Side-chain requirements for a nanobody against a stress responsive A/B barrel domain

The target, a stress responsive A/B barrel domain from Bauldia, had this sequence: MHTHTVFFWLKDDVDESGSEAFWKGLDLLTREPHVRDRRIGKPAATSRDVVDSTYACAIVLRFDDLSDHDAYQVSDEHQAFLDACLGMISRVQVYDVAETD

The starting binder, a nanobody of 125 residues, had this sequence: QVQLVESGGGLVQAGGSLRLSCAASGRSISDYAMGWFRQAPGKEREFVAAITLIEDRTYYADSVKGRFTISRDNAKNTVYLQMNSLKPEDTAVYYCAASRSIGSLGYSPSLYPYWGQGTQVTVSS

Modelled complex:
Amino acid sequence: MHTHTVFFWLKDDVDESGSEAFWKGLDLLTREPHVRDRRIGKPAATSRDVVDSTYACAIVLRFDDLSDHDAYQVSDEHQAFLDACLGMISRVQVYDVAETD
Amino acid sequence: QVQLVESGGGLVQAGGSLRLSCAASGRSISDYAMGWFRQAPGKEREFVAAITLIEDRTYYADSVKGRFTISRDNAKNTVYLQMNSLKPEDTAVYYCAASRSIGSLGYSPSLYPYWGQGTQVTVSS
């Protein structure tokens, strides 16, 4: 099992309608056929020294293996997401986790 | 449909420097993560360096870290590999590659659907 976690920061000039378009873009992206489980969200209302709540959107995706993750990355759905949304993104942070059990 | 053409390869003495260029056409490199790979005679193609699609983060194979620098010039639609302190083991055909992958590029060629023709680098001792 491979878990792909991505945090997105949006450019300062992205307004409410742009945020809605980005959210819809993530919904479509994460329905890509190799994705076994998806979670999409925004920062929880928590505040501690170690909590980074500065991102706008997060996705957590599970794949059967790294090969399926790589297929997702080059998929038509992924290309369509970039075509629609790349211009709104200022920063990403990714954590890729190999399940140990 | 991005097309990639490498240049700047050649023969150089050990300890020397070269700068490889990868000129892109058809699409803007600002839309791509870019990478350099190399293949020595009788060996598998190996990862050298990458620069990410977002934030221009750079990654290097351990064997070249500190000696090689990847960069891009979006205005010239060109990616560079500055190679310093060259060693005979750096002798290979160097390939430029492009991907629209977000996040960790990994060291896998399968993440890069677009490739150049390669340029030969030969480091003599």

Residues are numbered sequentially along each chain, without an antibody numbering scheme. The site comprised a helical face of the target, running from Leu66 to Leu86, and neighbouring strand residues including His4 and Ser90 to Val94. The nanobody approached it mainly through its CDR2 and CDR3 loops. All structures and binding effects described here were computed, and none was measured. Each round tested a mutation on the current lead, initially the starting binder.

The first round changed arginine 100 to threonine in CDR3, and predicted binding worsened. Arg100 had formed a salt bridge with the target's Asp83, hydrogen bonded to His78 and Gln79, and rested against Leu82. The variant could not be placed reliably, although short, neutral threonine presumably lacked both the reach and the charge to engage Asp83.

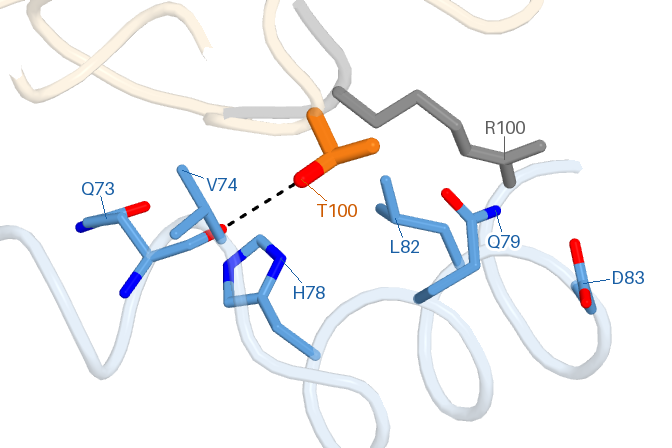
Arginine 100 to threonine near the target's Gln79, Leu82 and Asp83, with the old side chain gray, the new one orange and target residues blue. Each close-up shows one of several predicted models, with close polar atoms joined by dashes; the discussion ignores those that don't recur across predictions.

Introducing isoleucine 102 to leucine, also in CDR3, left the modelled grip about the same. Isoleucine had touched the target's His78, Phe81, Leu82 and Val92, with a backbone hydrogen bond to Gln73. Leucine kept only Leu82, so the contacts did not explain the even result. The lead retained isoleucine.

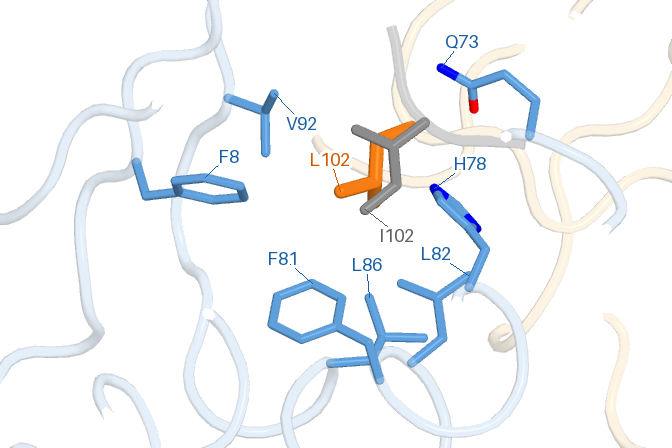
Isoleucine 102 to leucine among the target's His78, Phe81, Leu82 and Val92.

Against the current lead, the CDR2 mutation glutamate 55 to leucine ranked far lower for predicted binding. Glu55 had lain against the target's Arg91, and the variant had no dependable placement. The lost negative charge may have mattered, since the binder's own Arg57 also stood near that arginine.

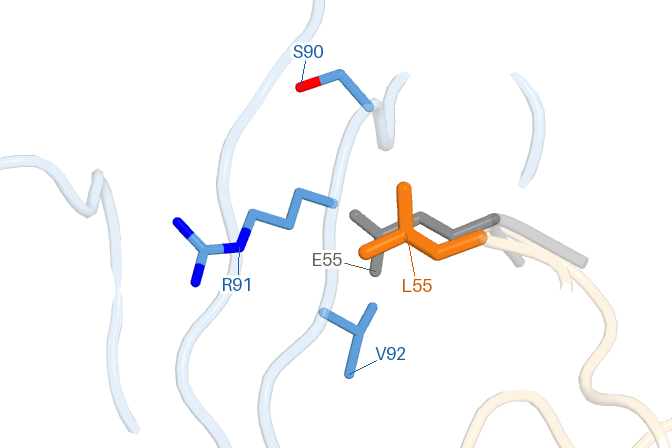
Glutamate 55 to leucine beside the target's Arg91.

With serine 101 to alanine in CDR3, the binder was expected to hold the target more tightly, and this variant became the current lead. Alanine gave up serine's hydrogen bond to the target's Gln73 but stayed in contact with it. A hydroxyl must shed water to enter an interface, and this bond may not have repaid that cost.

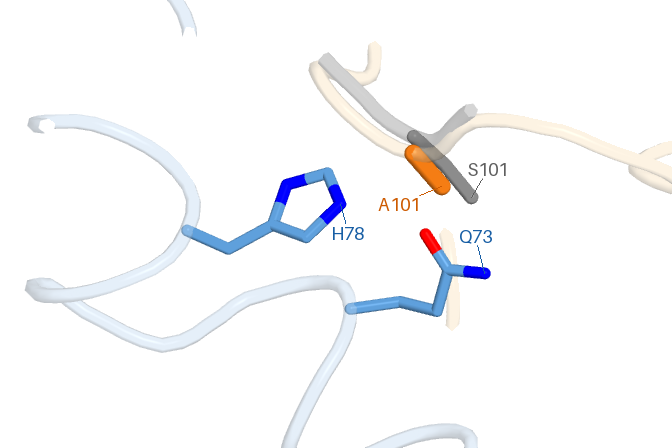
Serine 101 to alanine near the target's Gln73 and His78.

For proline 113 to leucine in CDR3, the computed verdict was an improvement, and the mutation was carried forward alongside Ala101. Proline had only grazed the target's Val74, whereas leucine settled against it. The longer hydrophobic side chain probably covered more of the valine.

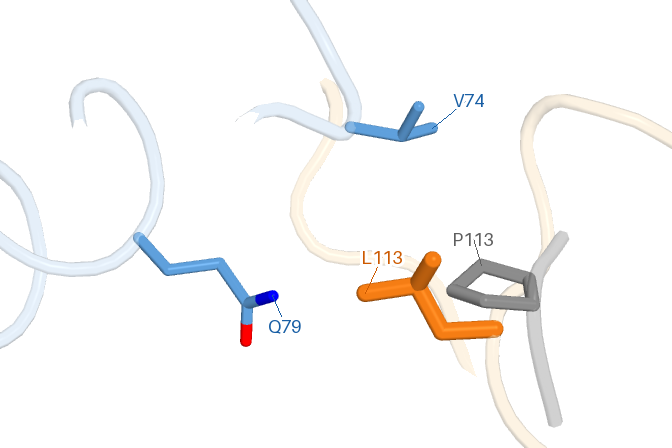
Proline 113 to leucine near the target's Val74 and Gln79.

Grafting tyrosine 107 to threonine onto the current lead loosened its predicted grip. This CDR3 tyrosine had leaned on the target's Leu66 and Asp70 and hydrogen bonded to the latter. Threonine also has a hydroxyl but made no lasting contact, apparently being too short.

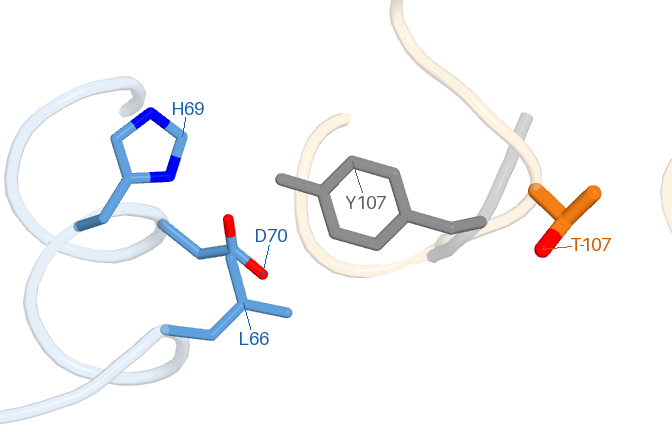
Tyrosine 107 to threonine near the target's Leu66 and Asp70.

The arginine 100 to methionine variant fell far below the current lead in predicted binding. Methionine preserved contact with the target's Gln79 and Leu82 but lost the Asp83 salt bridge and the hydrogen bonds to His78 and Gln79. A long, flexible side chain alone seemed insufficient.

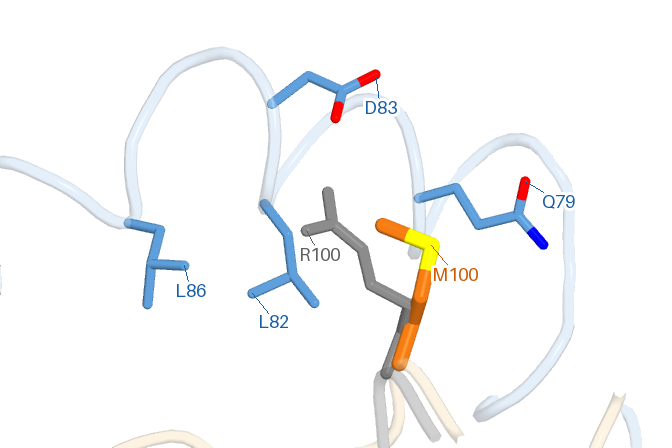
Arginine 100 to methionine beside the target's Gln79, Leu82 and Asp83.

After glutamate 55 to tyrosine, the binder was predicted to hold on far more loosely. Its position on the target became uncertain. Aromatic rings can stack with arginine, but tyrosine apparently could not replace the acid beside the target's Arg91.

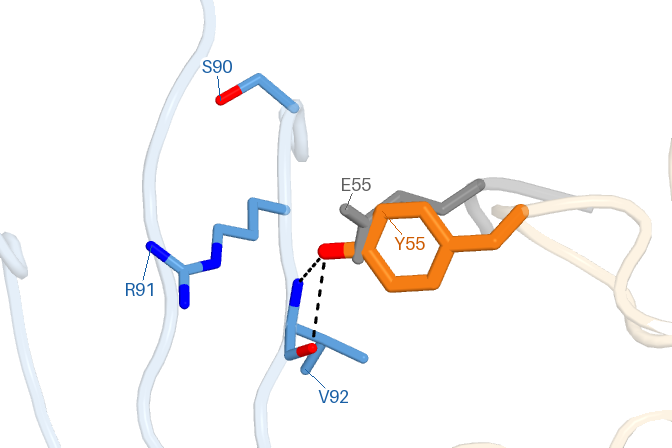
Glutamate 55 to tyrosine near the target's Ser90, Arg91 and Val92.

The next round changed serine 30 to leucine in CDR1, and computed binding held steady. Both residues merely brushed the target's Leu86, suggesting a peripheral position. The binder's Leu53 lost contact with the target's Leu82 without evident cost, and the mutation was not kept.

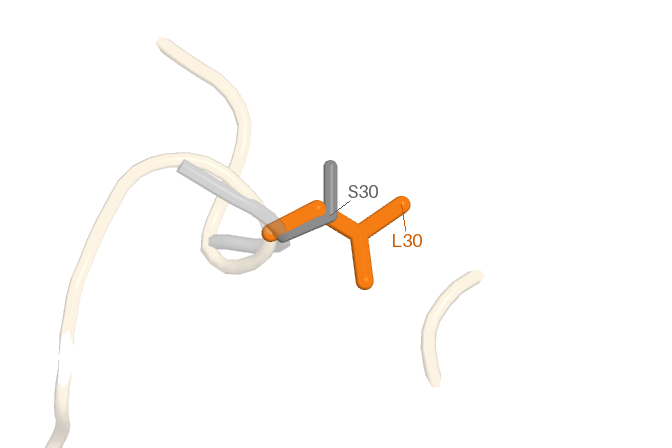
Serine 30 to leucine, with no target residue close enough to be drawn.

Introducing leucine 53 to aspartate in CDR2 greatly weakened the modelled grip. Leu53 had nestled against the target's Leu82 and Leu86, while aspartate only skimmed Leu86. A short, charged group was probably ill suited to this hydrophobic patch.

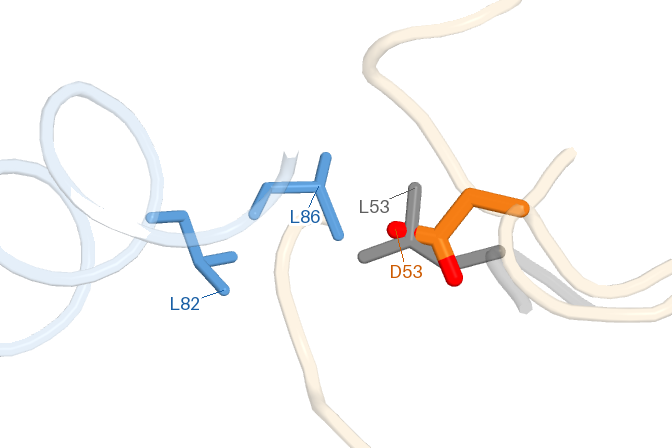
Leucine 53 to aspartate facing the target's Leu82 and Leu86.

Compared with the current lead, leucine 111 to glutamate in CDR3 ranked far lower for predicted binding. Leucine had lain across the target's Asp70 and Gln73, and the variant could not be positioned with confidence. Glutamate would have removed a nonpolar surface and probably brought a like charge near Asp70.

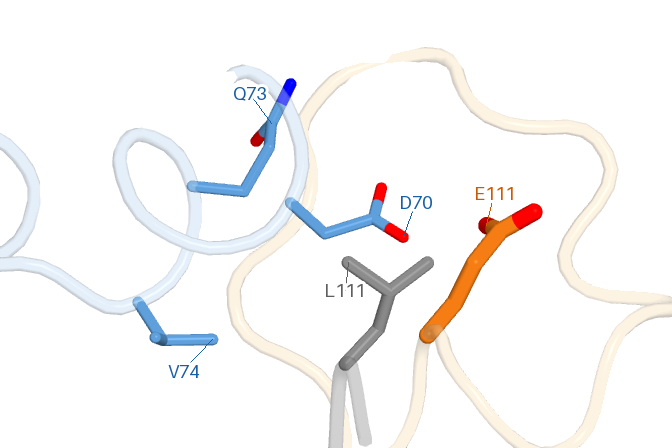
Leucine 111 to glutamate near the target's Asp70 and Gln73.

Once tyrosine 107 was changed to asparagine, the expected hold was looser. Like threonine, asparagine sustained no contact with the target's Leu66 or Asp70. The ability to hydrogen bond seemed of little use without the ring's reach and surface.

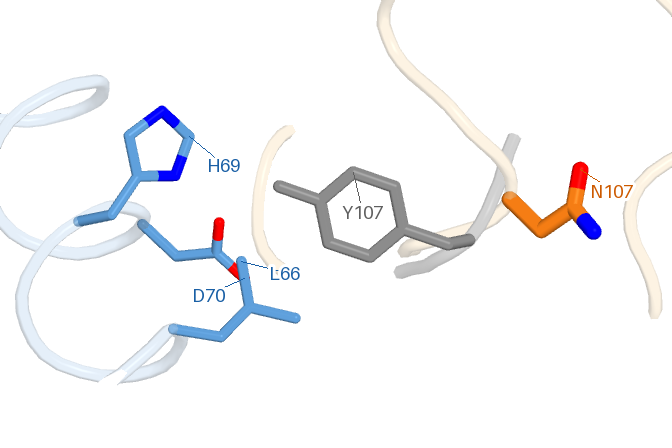
Tyrosine 107 to asparagine near the target's Leu66, His69 and Asp70.

For glycine 103 to asparagine in CDR3, the prediction was a large decline. Glycine had scarcely reached the target's Val94, whereas asparagine contacted His4 and Val94 and hydrogen bonded to Gln73. These added contacts did not account for the loss; the loop may have needed glycine's small size or backbone freedom.

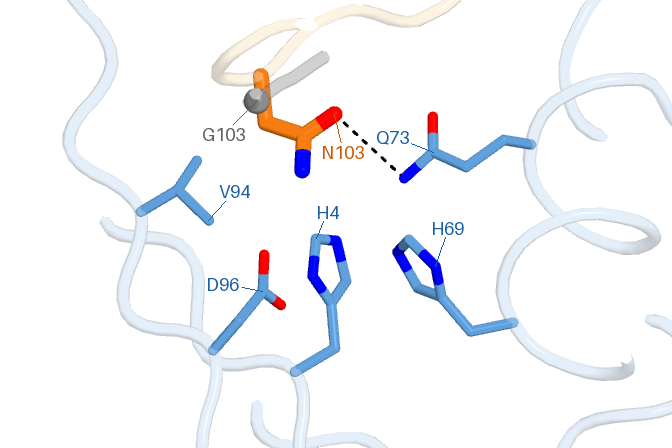
Glycine 103 to asparagine among the target's His4, Gln73 and Val94.

Grafting isoleucine 102 to leucine onto the lead, which now carried Ala101 and Leu113, loosened the predicted grip. The backbone hydrogen bond to the target's Gln73 survived, but contact shifted from His78 and Val92 to Leu82. Since the same mutation had been neutral earlier, its effect appeared to depend on the surrounding loop.

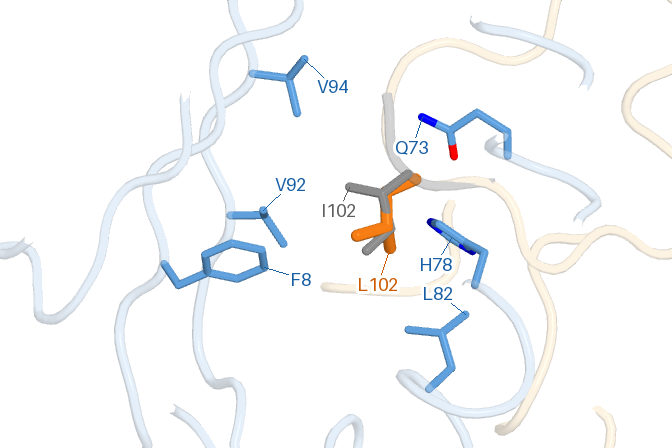
Isoleucine 102 to leucine near the target's His78, Leu82 and Val92.

The arginine 100 to isoleucine variant ranked far beneath the current lead in computed binding. Isoleucine touched the target's Val74, His78, Gln79 and Leu82 and kept the backbone hydrogen bond to His78, while the binder's Ile102 gained Phe81. This broader packing apparently could not offset losing the Asp83 salt bridge and the hydrogen bond to Gln79.

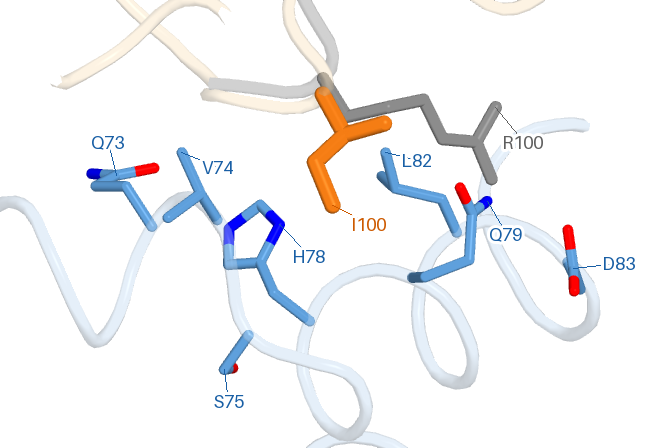
Arginine 100 to isoleucine near the target's Val74, Gln79, Leu82 and Asp83.

With leucine 111 to asparagine, the binder was expected to grip far more loosely. No trustworthy arrangement emerged to show what replaced leucine's contacts with the target's Asp70 and Gln73. Because asparagine is neutral, repulsion could not explain both substitutions here, and lost hydrophobic surface was the likelier common cause.

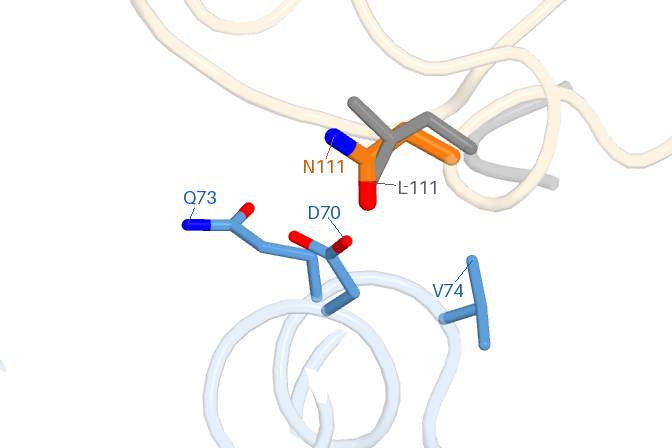
Leucine 111 to asparagine beside the target's Asp70, Gln73 and Val74.

Glutamate 55 to leucine was tested again, now on the current lead, and predicted binding worsened sharply. This time leucine did rest against the target's Arg91, although the binder's Leu53 lost Leu82. That loss had been tolerated with Leu30, so the missing charge remained the more plausible explanation.

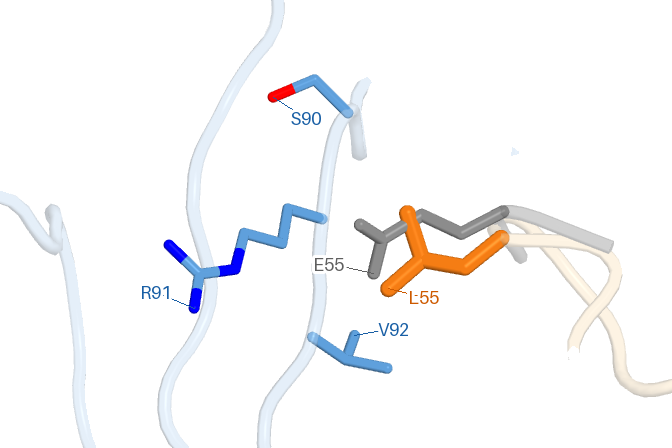
Glutamate 55 to leucine beside the target's Ser90, Arg91 and Val92.

Introducing leucine 53 to tyrosine weakened the modelled grip. Tyrosine kept the target's Leu86 but lost Leu82. Elsewhere in the binder, Asp31 gained contact with Leu86, while Arg100 lost its hydrogen bonds to His78 and Gln79, suggesting that the bulky ring had disturbed the neighbouring fit.

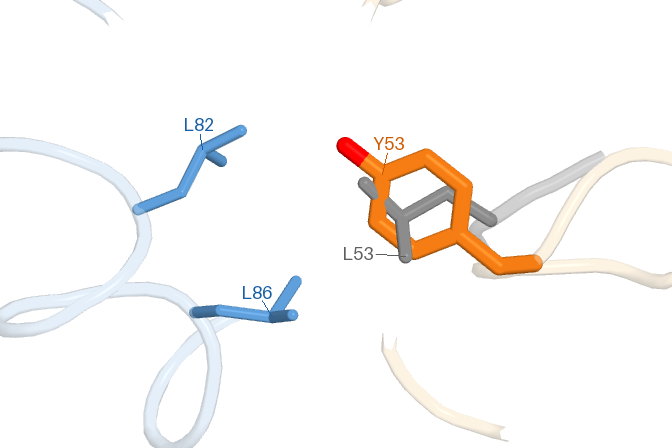
Leucine 53 to tyrosine facing the target's Leu82 and Leu86.

Set against the current lead, isoleucine 102 to phenylalanine ranked far lower for predicted binding. The ring kept isoleucine's contacts and added the target's Phe8 and Leu82, and the binder's Arg57 gained a hydrogen bond to Gln93. The contacts did not explain the decline, though the ring may have crowded the pocket.

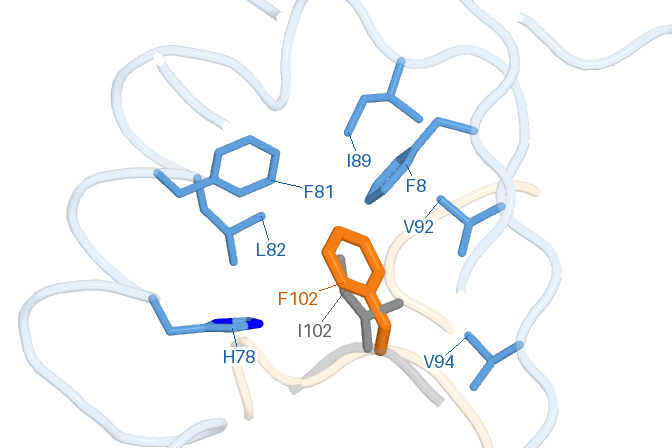
Isoleucine 102 to phenylalanine among the target's Phe8, His78, Leu82 and Val92.

The best design overall combined serine 101 to alanine with proline 113 to leucine. It ranked far above the starting binder in predicted binding, with a moderately confident modelled interface.

Its sequence was: QVQLVESGGGLVQAGGSLRLSCAASGRSISDYAMGWFRQAPGKEREFVAAITLIEDRTYYADSVKGRFTISRDNAKNTVYLQMNSLKPEDTAVYYCAASRAIGSLGYSPSLYLYWGQGTQVTVSS

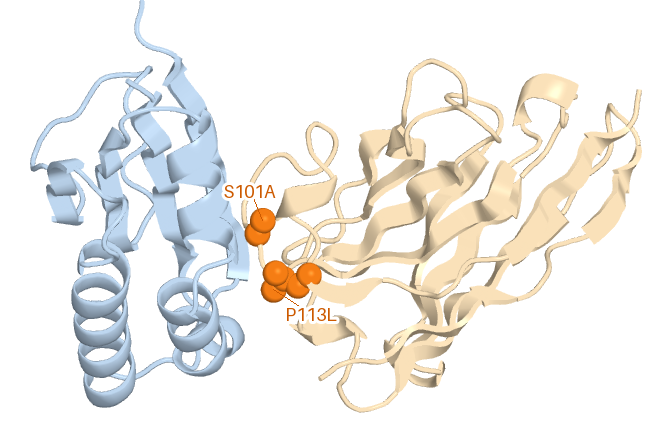
The final complex, with the target pale blue, the binder pale orange and the changed side chains, Ala101 and Leu113, as orange spheres.

Taken together, the predictions favored charged binder residues facing opposite charges on the target: Arg100 at Asp83 and Glu55 beside Arg91. They favored aliphatic side chains elsewhere, with Leu53 on the target's Leu82 and Leu86, Ile102 between His78 and Val92, Leu111 across Asp70 and Gln73, and Leu113 on Val74. Position 107 preferred tyrosine, which spanned the target's Leu66 and Asp70, while alanine suited position 101 and glycine position 103. The binder's Ile54, against the target's Leu86, Ile89, Arg91 and Val92, and its Arg27, paired with Asp83, also belonged to the final interface but were never varied.

The predictions disfavored neutral replacements at binder positions 55 and 100, polar or acidic residues in place of Leu53 and Leu111, short side chains at 107, aromatic rings at 53 and 102, and asparagine at 103. Extra contacts were no guarantee of better predicted binding, which appeared to depend on matching each side chain's charge and shape to its part of the target.